# Redesigning a minibinder against an Actinoplanes restriction endonuclease

The target was a restriction endonuclease from Actinoplanes, possibly a single domain of it.

Target sequence: MLADRVAALMRSGGWRHVTVTASMGNLGTDVVGVAADGRRWVLRCHRDPARLDPADVHRFADAVRQMRRAEVTMLVIAGTAPGPVLHAAAKAGVTVVDADSLSWWTSLQS

Starting binder: MLKLNIYAPADREQLEIAAEFGRAVLRFLDTDDDSIVHIRYFYDDDGGEEREEEVDLTEEELEERLEEYRR

A model of the two together, with the target as the first chain:
């Protein structure tokens, strides 16, 4: 699934201790890892952007803050992130990654 | 050709983070040399108004940026 492929790319890129877990707040699947520079990354992988809204972003950011020594908080979206979600993420300090087309998702599946 | 979009605050650490992840994606997918990471970054100017700028970077350009950030 998307999270498994994101974990694989992080491991290939040198992240250590990469773990895929059920999401904090039940929104999808999280990937946690430690970059070579020691920074902790928490990524939430979401396959359906149509069901993602600004409140989900705030809940994600709050959950990470409560549990946390994460230096990087990121949403990885299989599809196009809605404008309101991008706005909420900007205010919450969450980096957002998407692709303009299904090619991002299709490339990860090949 | 892949176009990966990353939205991040205009902060040196955040831009480094964006570039690092973008490079990892392009390398993992073993994409064409034409594939890019599109970074949109935002900041508040002196008047408190939110500004946004953007840049397209190939894998080679991402490598150069990461070396600069790590100096």
């Amino acid at each position: 699934m998307l999270a498994d492929r994101v974990a694989a790319l992080m491991r290939s890129g040198g992240w250590r201790h990469v773990t895929v877990t059920a999401s904090m707040g039940n929104l999808g699947t999280d990937v946690v890892g430690v970059a070579a520079d020691g920074r902790r990354w928490v990524l939430r992988c979401h396959r359906d952007p149509a069901r993602l809204d600004p409140a989900d972003v705030h809940r994600f950011a709050d959950a990470v803050r409560q549990m946390r020594r994460a230096e990087v908080t990121m949403l990885v979206i299989a599809g196009t992130a809605p404008g309101p979600v991008l706005h909420a993420a900007a205010k919450a300090g969450v980096t957002v990654v998407d692709a303009d087309s299904l090619s991002w998702w299709t490339s990860l599946q090949s | 050709m892949l176009k990966l979009n990353i939205y991040a605050p205009a902060d040196r650490e955040q831009l480094e983070i964006a570039a690092e992840f973008g490079r990892a994606v392009l390398r993992f997918l073993d994409t064409d040399d034409d594939s890019i990471v599109h970074i949109r970054y935002f900041y508040d100017d002196d008047g408190g108004e939110e500004r946004e700028e953007e840049v397209d970077l190939t894998e080679e350009e991402l490598e150069e940026r990461l070396e600069e950030y790590r100096r």

Nothing was measured in the laboratory: all structures and effects on binding were computed.

## Step 1: I17A

In simulations of the complex, the I17A variant was predicted to bind more favorably than the starting binder, and it became the template for further replacements. Alanine, in the binder's first helix, still touched the target's W41 and V72, while binder F21 gained contact with target V6. The smaller side chain may have let the helix settle more snugly.

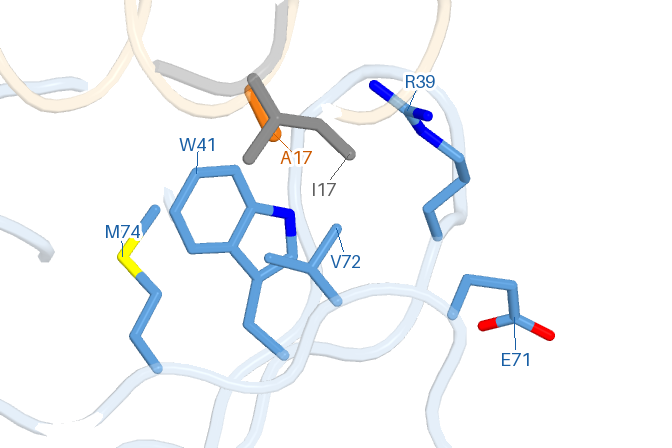
I17A near target W41, V72 and M74, with the old side chain gray, the new one orange and target residues blue. These views use one predicted model apiece and draw its polar contacts as dashes; only those that persist from model to model count as bonds in the text.

## Step 2: R23A

With R23A, predicted affinity stayed put, and the template was retained. Neither arginine nor alanine at this first-helix position made lasting contact with the target.

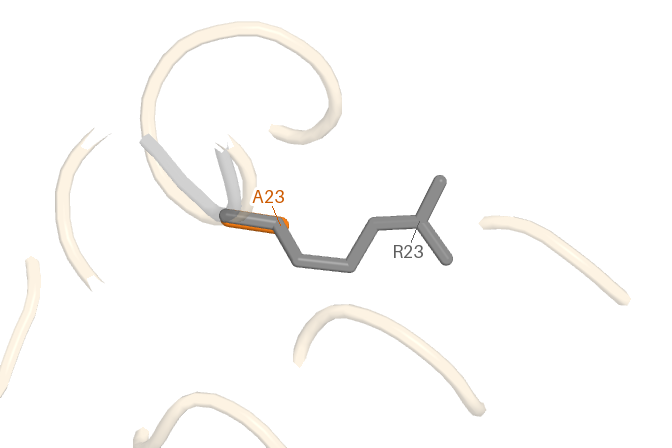
R23A, with no target residue near enough to draw.

## Step 3: E13N and L29V

When the binder took on E13N and L29V, its modelled engagement was preserved, and neither was adopted. Both sat in the first helix. E13 had hydrogen-bonded to target R39 through its backbone, and asparagine also bonded to that residue. Valine, like leucine, touched target W104.

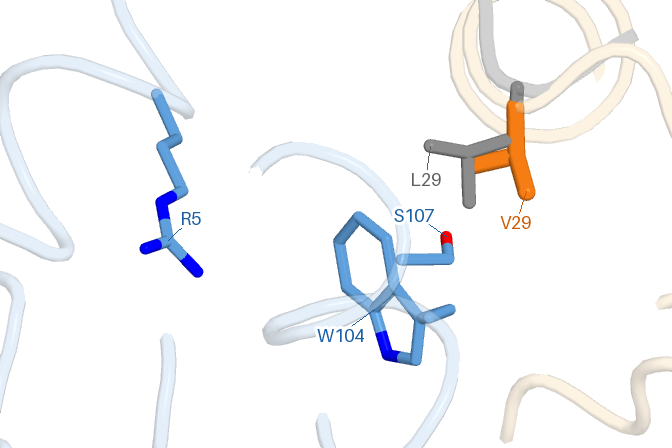
L29V near target R5, W104 and S107.

## Step 4: N5P and P9A

With N5P and P9A, binding was expected to increase, and this variant became the template. Both lay in the binder's first strand. P5 gave up asparagine's side-chain hydrogen bonds to target D98 and D100 but kept the backbone bond to D98. Position 9 traded contact with target G93 for A90. Proline may have stiffened the strand usefully, though neither replacement was tried alone.

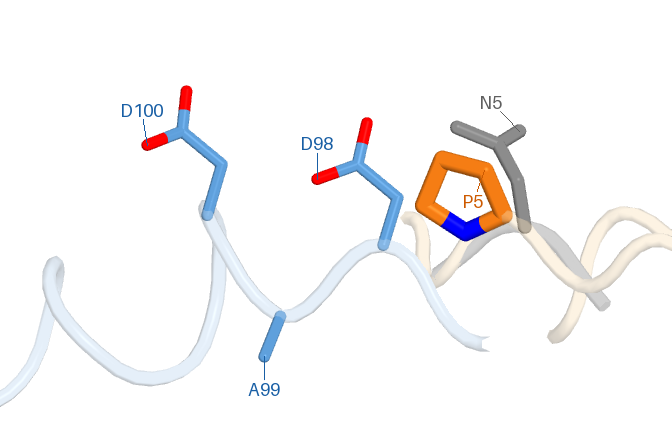
N5P beside target D98, A99 and D100.

## Step 5: Q14E, E16R and E50M

In simulations, the variant with Q14E, E16R and E50M was predicted to bind more favorably, and it became the template. In the first helix, Q14 had touched target G93; glutamate added hydrogen bonds to the side chain and backbone of target T95. R16 swapped a salt bridge with target R39 for one with D37, leaving a like charge nearby either way. In the third strand, M50 lost glutamate's hydrogen bond to target H87 but lay against H87, A90 and K91. The gain could not be assigned to any one replacement.

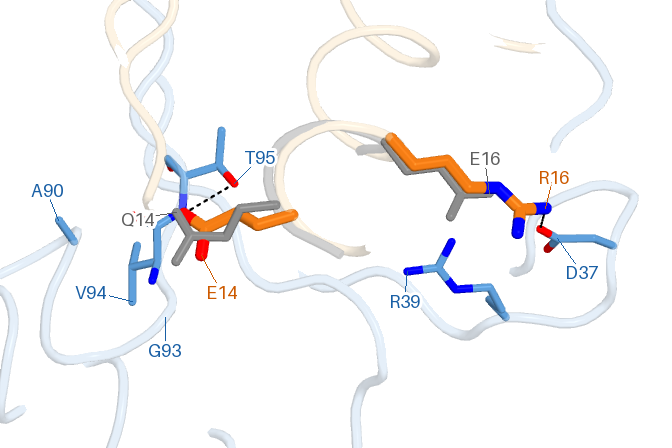
Q14E and E16R with target D37, R39, G93 and T95.

## Step 6: I6L and E20D

With I6L and E20D, predicted affinity fell sharply, so both were discarded. L6, in the first strand, still touched target V97, and D20, in the first helix, stayed against target W41 and near the like-charged D37. Binder E14, however, lost its hydrogen bonds to target T95. Altered side-chain shapes may have disturbed the fit, but the contacts hardly explained so large a drop.

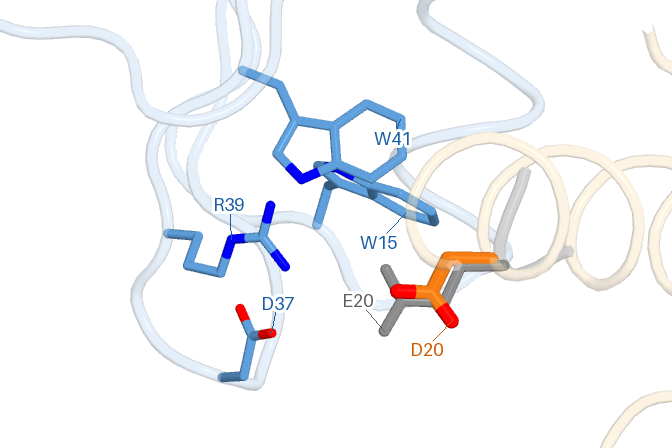
E20D near target W15, D37, R39 and W41.

## Step 7: A17V and F28Y

When the binder took on A17V and F28Y, its modelled engagement was impaired, and the template stood. Valine kept alanine's contacts with target W41 and V72. Tyrosine, later in the same helix, kept phenylalanine's with target A8, L9 and L102 and added S12. Yet binder E14 lost its bonds to target T95, and binder F21 left target V6. Extra bulk at either position may have nudged the helix.

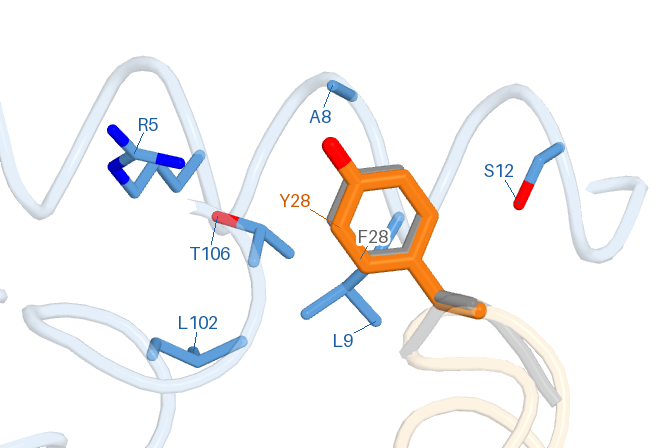
F28Y near target A8, L9, S12 and L102.

## Step 8: K3R

With K3R, binding was expected to stay level, so lysine remained. The replacement conserved a positive charge in the first strand, where neither side chain steadily engaged the target.

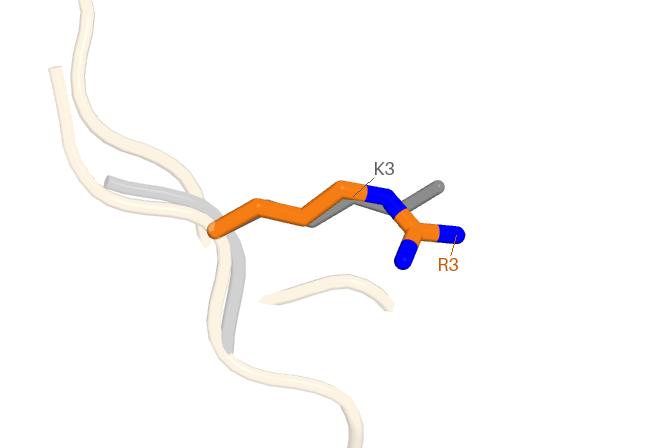
K3R, with no target residue within drawing range.

## Step 9: R16E and E52S

In simulations, the variant with R16E and E52S was predicted to bind about as favorably as the template, which was kept. Restoring glutamate removed the salt bridge to target D37 and put like charges together, suggesting that the bridge contributed little. Position 52, in the third strand, stayed clear of the target.

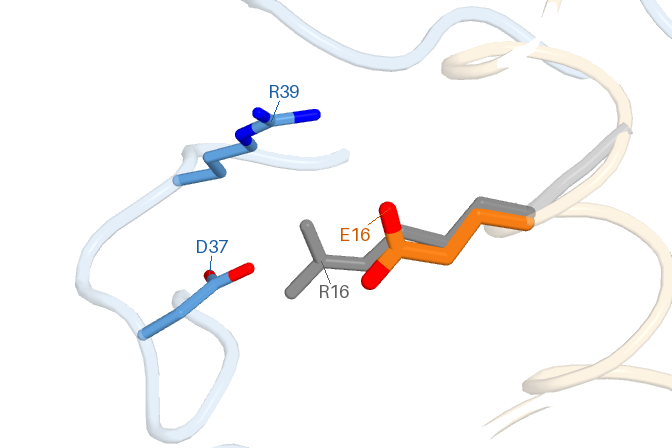
R16E beside target D37 and R39.

## Step 10: K3R, D11S and D32P

With K3R, D11S and D32P, predicted affinity held steady, and none was carried forward. Position 3 and loop position 11 remained out of contact. In another loop, P32 reached target W105 and S110, which aspartate had not, without evident benefit. Binder E14 lost its bond to the backbone of target T95.

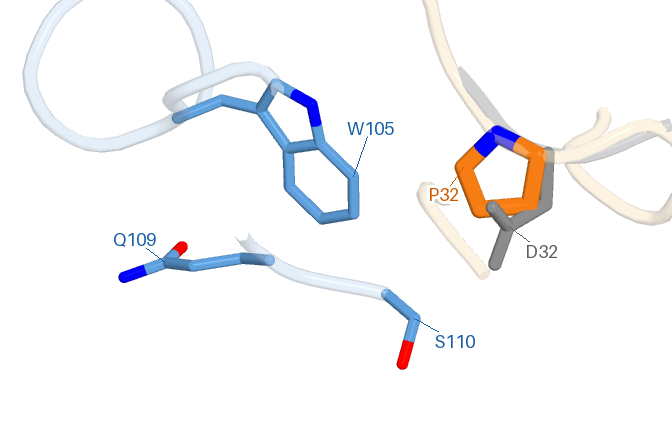
D32P near target W105, Q109 and S110.

## Step 11: E52S and Y69L

When the binder took on E52S and Y69L, its modelled engagement was preserved, and the template was unchanged. Neither position, in the third strand and second helix respectively, held on to the target before or after.

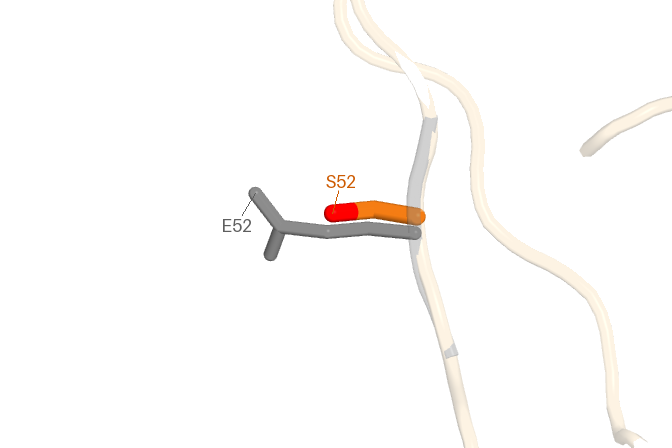
E52S, with no target residue close enough to show.

## Step 12: A17D and F21Y

With A17D and F21Y, binding was expected to decrease greatly, and both were dropped. The variant could not be placed reliably on the target. In the template, A17 met target W41 and V72, while F21 nestled among target V6, L9, W41, L43, M74 and V97. Burying a charge or a hydroxyl on this nonpolar surface was probably costly.

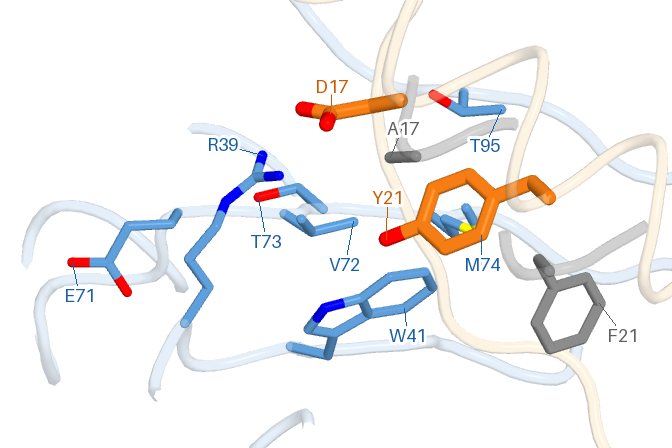
F21Y and A17D, laid onto the earlier design's pose, near target W41, V72, M74 and T95.

## Step 13: F21L and M50Y

In simulations, the variant with F21L and M50Y was predicted to bind far less favorably, and it was set aside. It had no dependable binding position, so its contacts were unknown. Leucine may have underfilled F21's pocket, or tyrosine may have crowded target H87, A90 and K91, where methionine had rested.

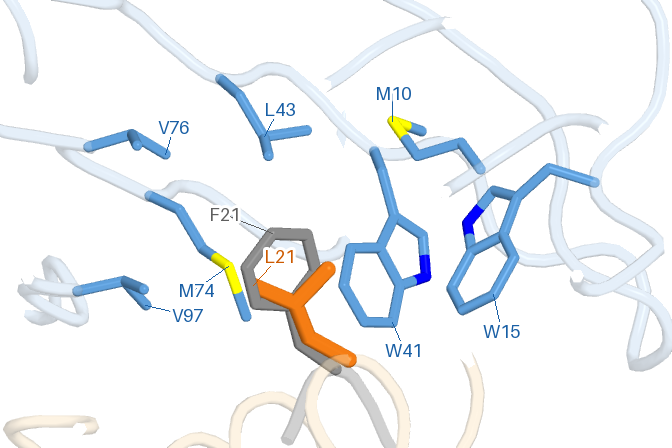
F21L near target W41, L43, M74 and V97.

## Step 14: E14H, A17P and M50E

With E14H, A17P and M50E, predicted affinity decreased, and the template stayed. H14 retained target G93 but lost glutamate's bonds to T95. P17 still touched target W41 and V72, although proline can distort a helix. E50 exchanged methionine's broader contact for a hydrogen bond to target H87. Any of these could have contributed.

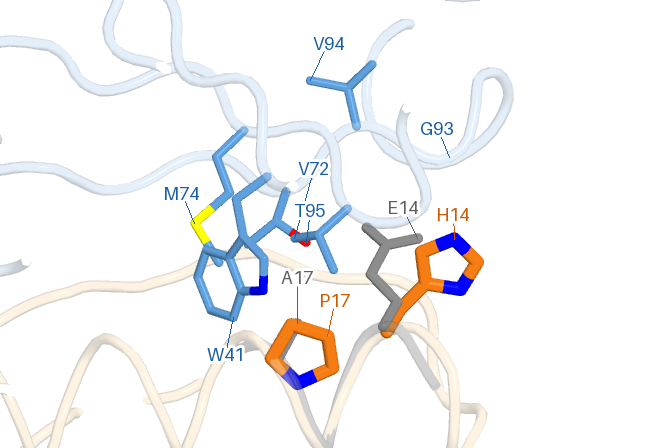
A17P and E14H near target W41, V72, G93 and T95.

## Step 15: F21K and L29M

When the binder took on F21K and L29M, its modelled engagement was severely impaired, and neither was kept. No trustworthy arrangement of the complex emerged. L29 had lain against target S101, L102 and W105, and methionine was a mild substitute. A charged lysine in F21's hydrophobic pocket seemed the likelier cause.

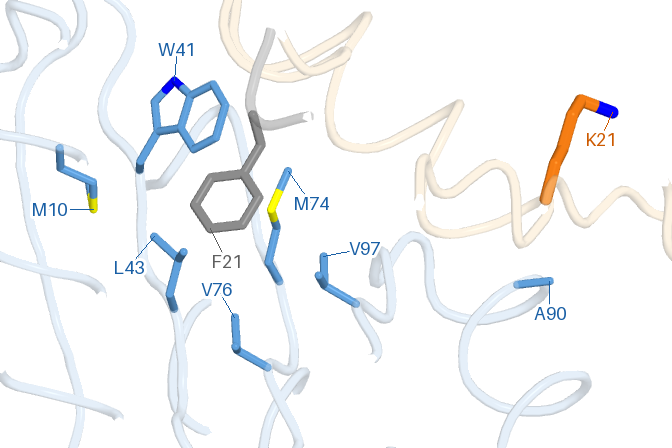
F21K, laid onto the earlier design's pose, near target W41, L43, M74 and V97.

## Step 16: A17V, V25I and F28Y

With A17V, V25I and F28Y, binding was expected to decrease steeply, so the template was retained. The binder shifted on the target. Position 17 traded target V72 for W15, position 25 left target L9 and L102 for V76, and Y28 moved to target R5, R47 and A78, hydrogen-bonding to R47. Adding V25I to the pair from step 7 deepened the loss, suggesting that this helix face had little room to spare.

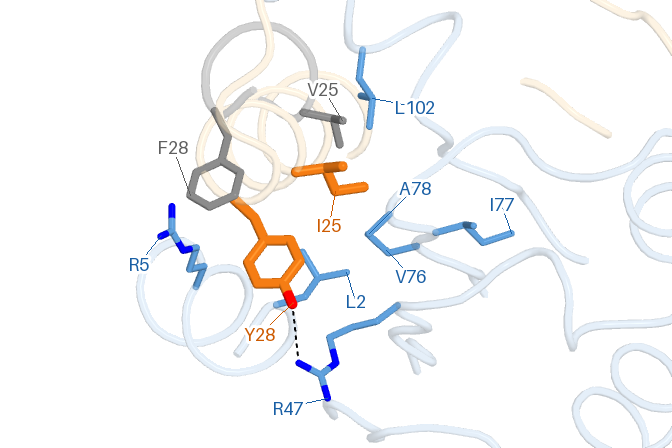
F28Y and V25I, with the old binder laid onto the new pose, near target R5, R47, V76 and A78.

## Step 17: A8I

In simulations, the A8I variant was predicted to bind less favorably, and it was not adopted. Alanine, in the first strand, had only grazed target T95. Isoleucine pressed against it, and binder E14 lost its bond to the T95 backbone. That bond had also vanished harmlessly in steps 10 and 11, so crowding may have mattered more.

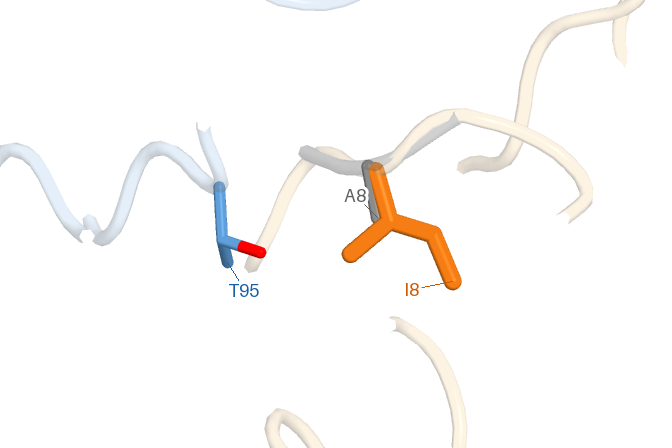
A8I beside target T95.

## Step 18: M50P

With M50P, predicted affinity stayed put, and methionine was kept. Proline gave up the contacts with target H87, A90 and K91, implying that they were largely dispensable.

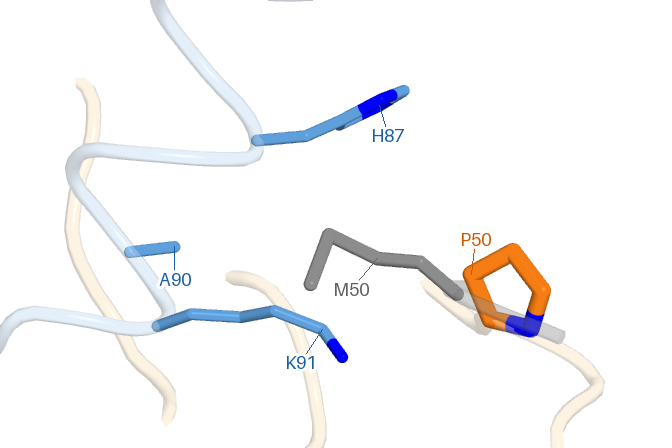
M50P near target H87, A90 and K91.

## Step 19: F28D

When the binder took on F28D, its modelled engagement was impaired, and the replacement was discarded. Aspartate formed a salt bridge with target R5 and still touched L9, but lost the ring's contacts with target A8 and L102. The new charge pair apparently could not repay the lost hydrophobic contact.

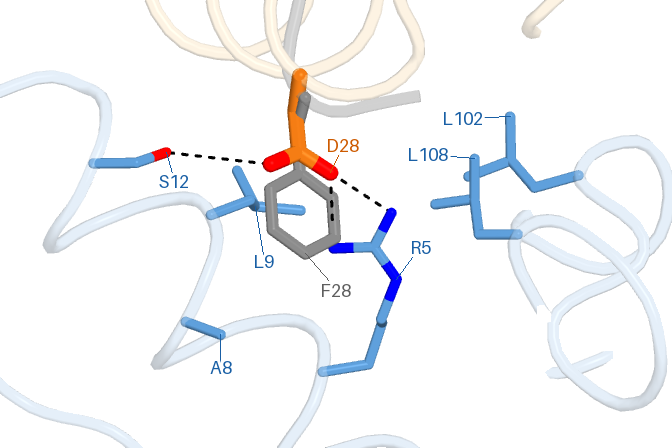
F28D near target R5, A8, L9 and L102.

## What the predictions favored

The best design was the template from step 5, carrying N5P, P9A, Q14E, E16R, I17A and E50M. It was predicted to bind far better than the starting binder, with a confidently modelled interface.

Final binder: MLKLPIYAAADREELRAAAEFGRAVLRFLDTDDDSIVHIRYFYDDDGGEMREEEVDLTEEELEERLEEYRR

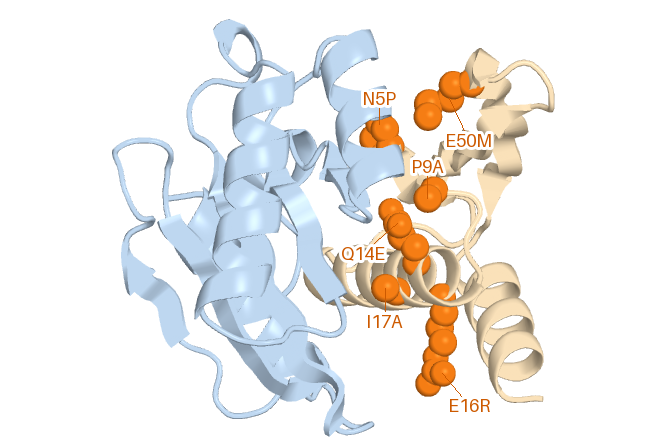
The final complex, with the target pale blue, the binder pale orange and side chains that differ from the start as orange spheres.

The predictions favored a binder whose first strand paired with the target, through backbone bonds from P5 and Y7 to target D98 and V96, and whose first helix offered a close-fitting nonpolar face. That face centered on F21, in the pocket around target W41, L43 and M74. Every variant replacing it fared far worse, though each carried another change. Alanine suited binder positions 8 and 17, valine 25 and phenylalanine 28, while leucine or valine served at 29.

At the rim, the predictions leaned toward glutamate at binder position 14, bonding to target T95, although its effect was never isolated. Positions 16 and 50 tolerated some variation, and replacements away from the interface made little difference. The things to avoid were extra bulk at tight positions, charge on the nonpolar face, and trading hydrophobic contact for a salt bridge.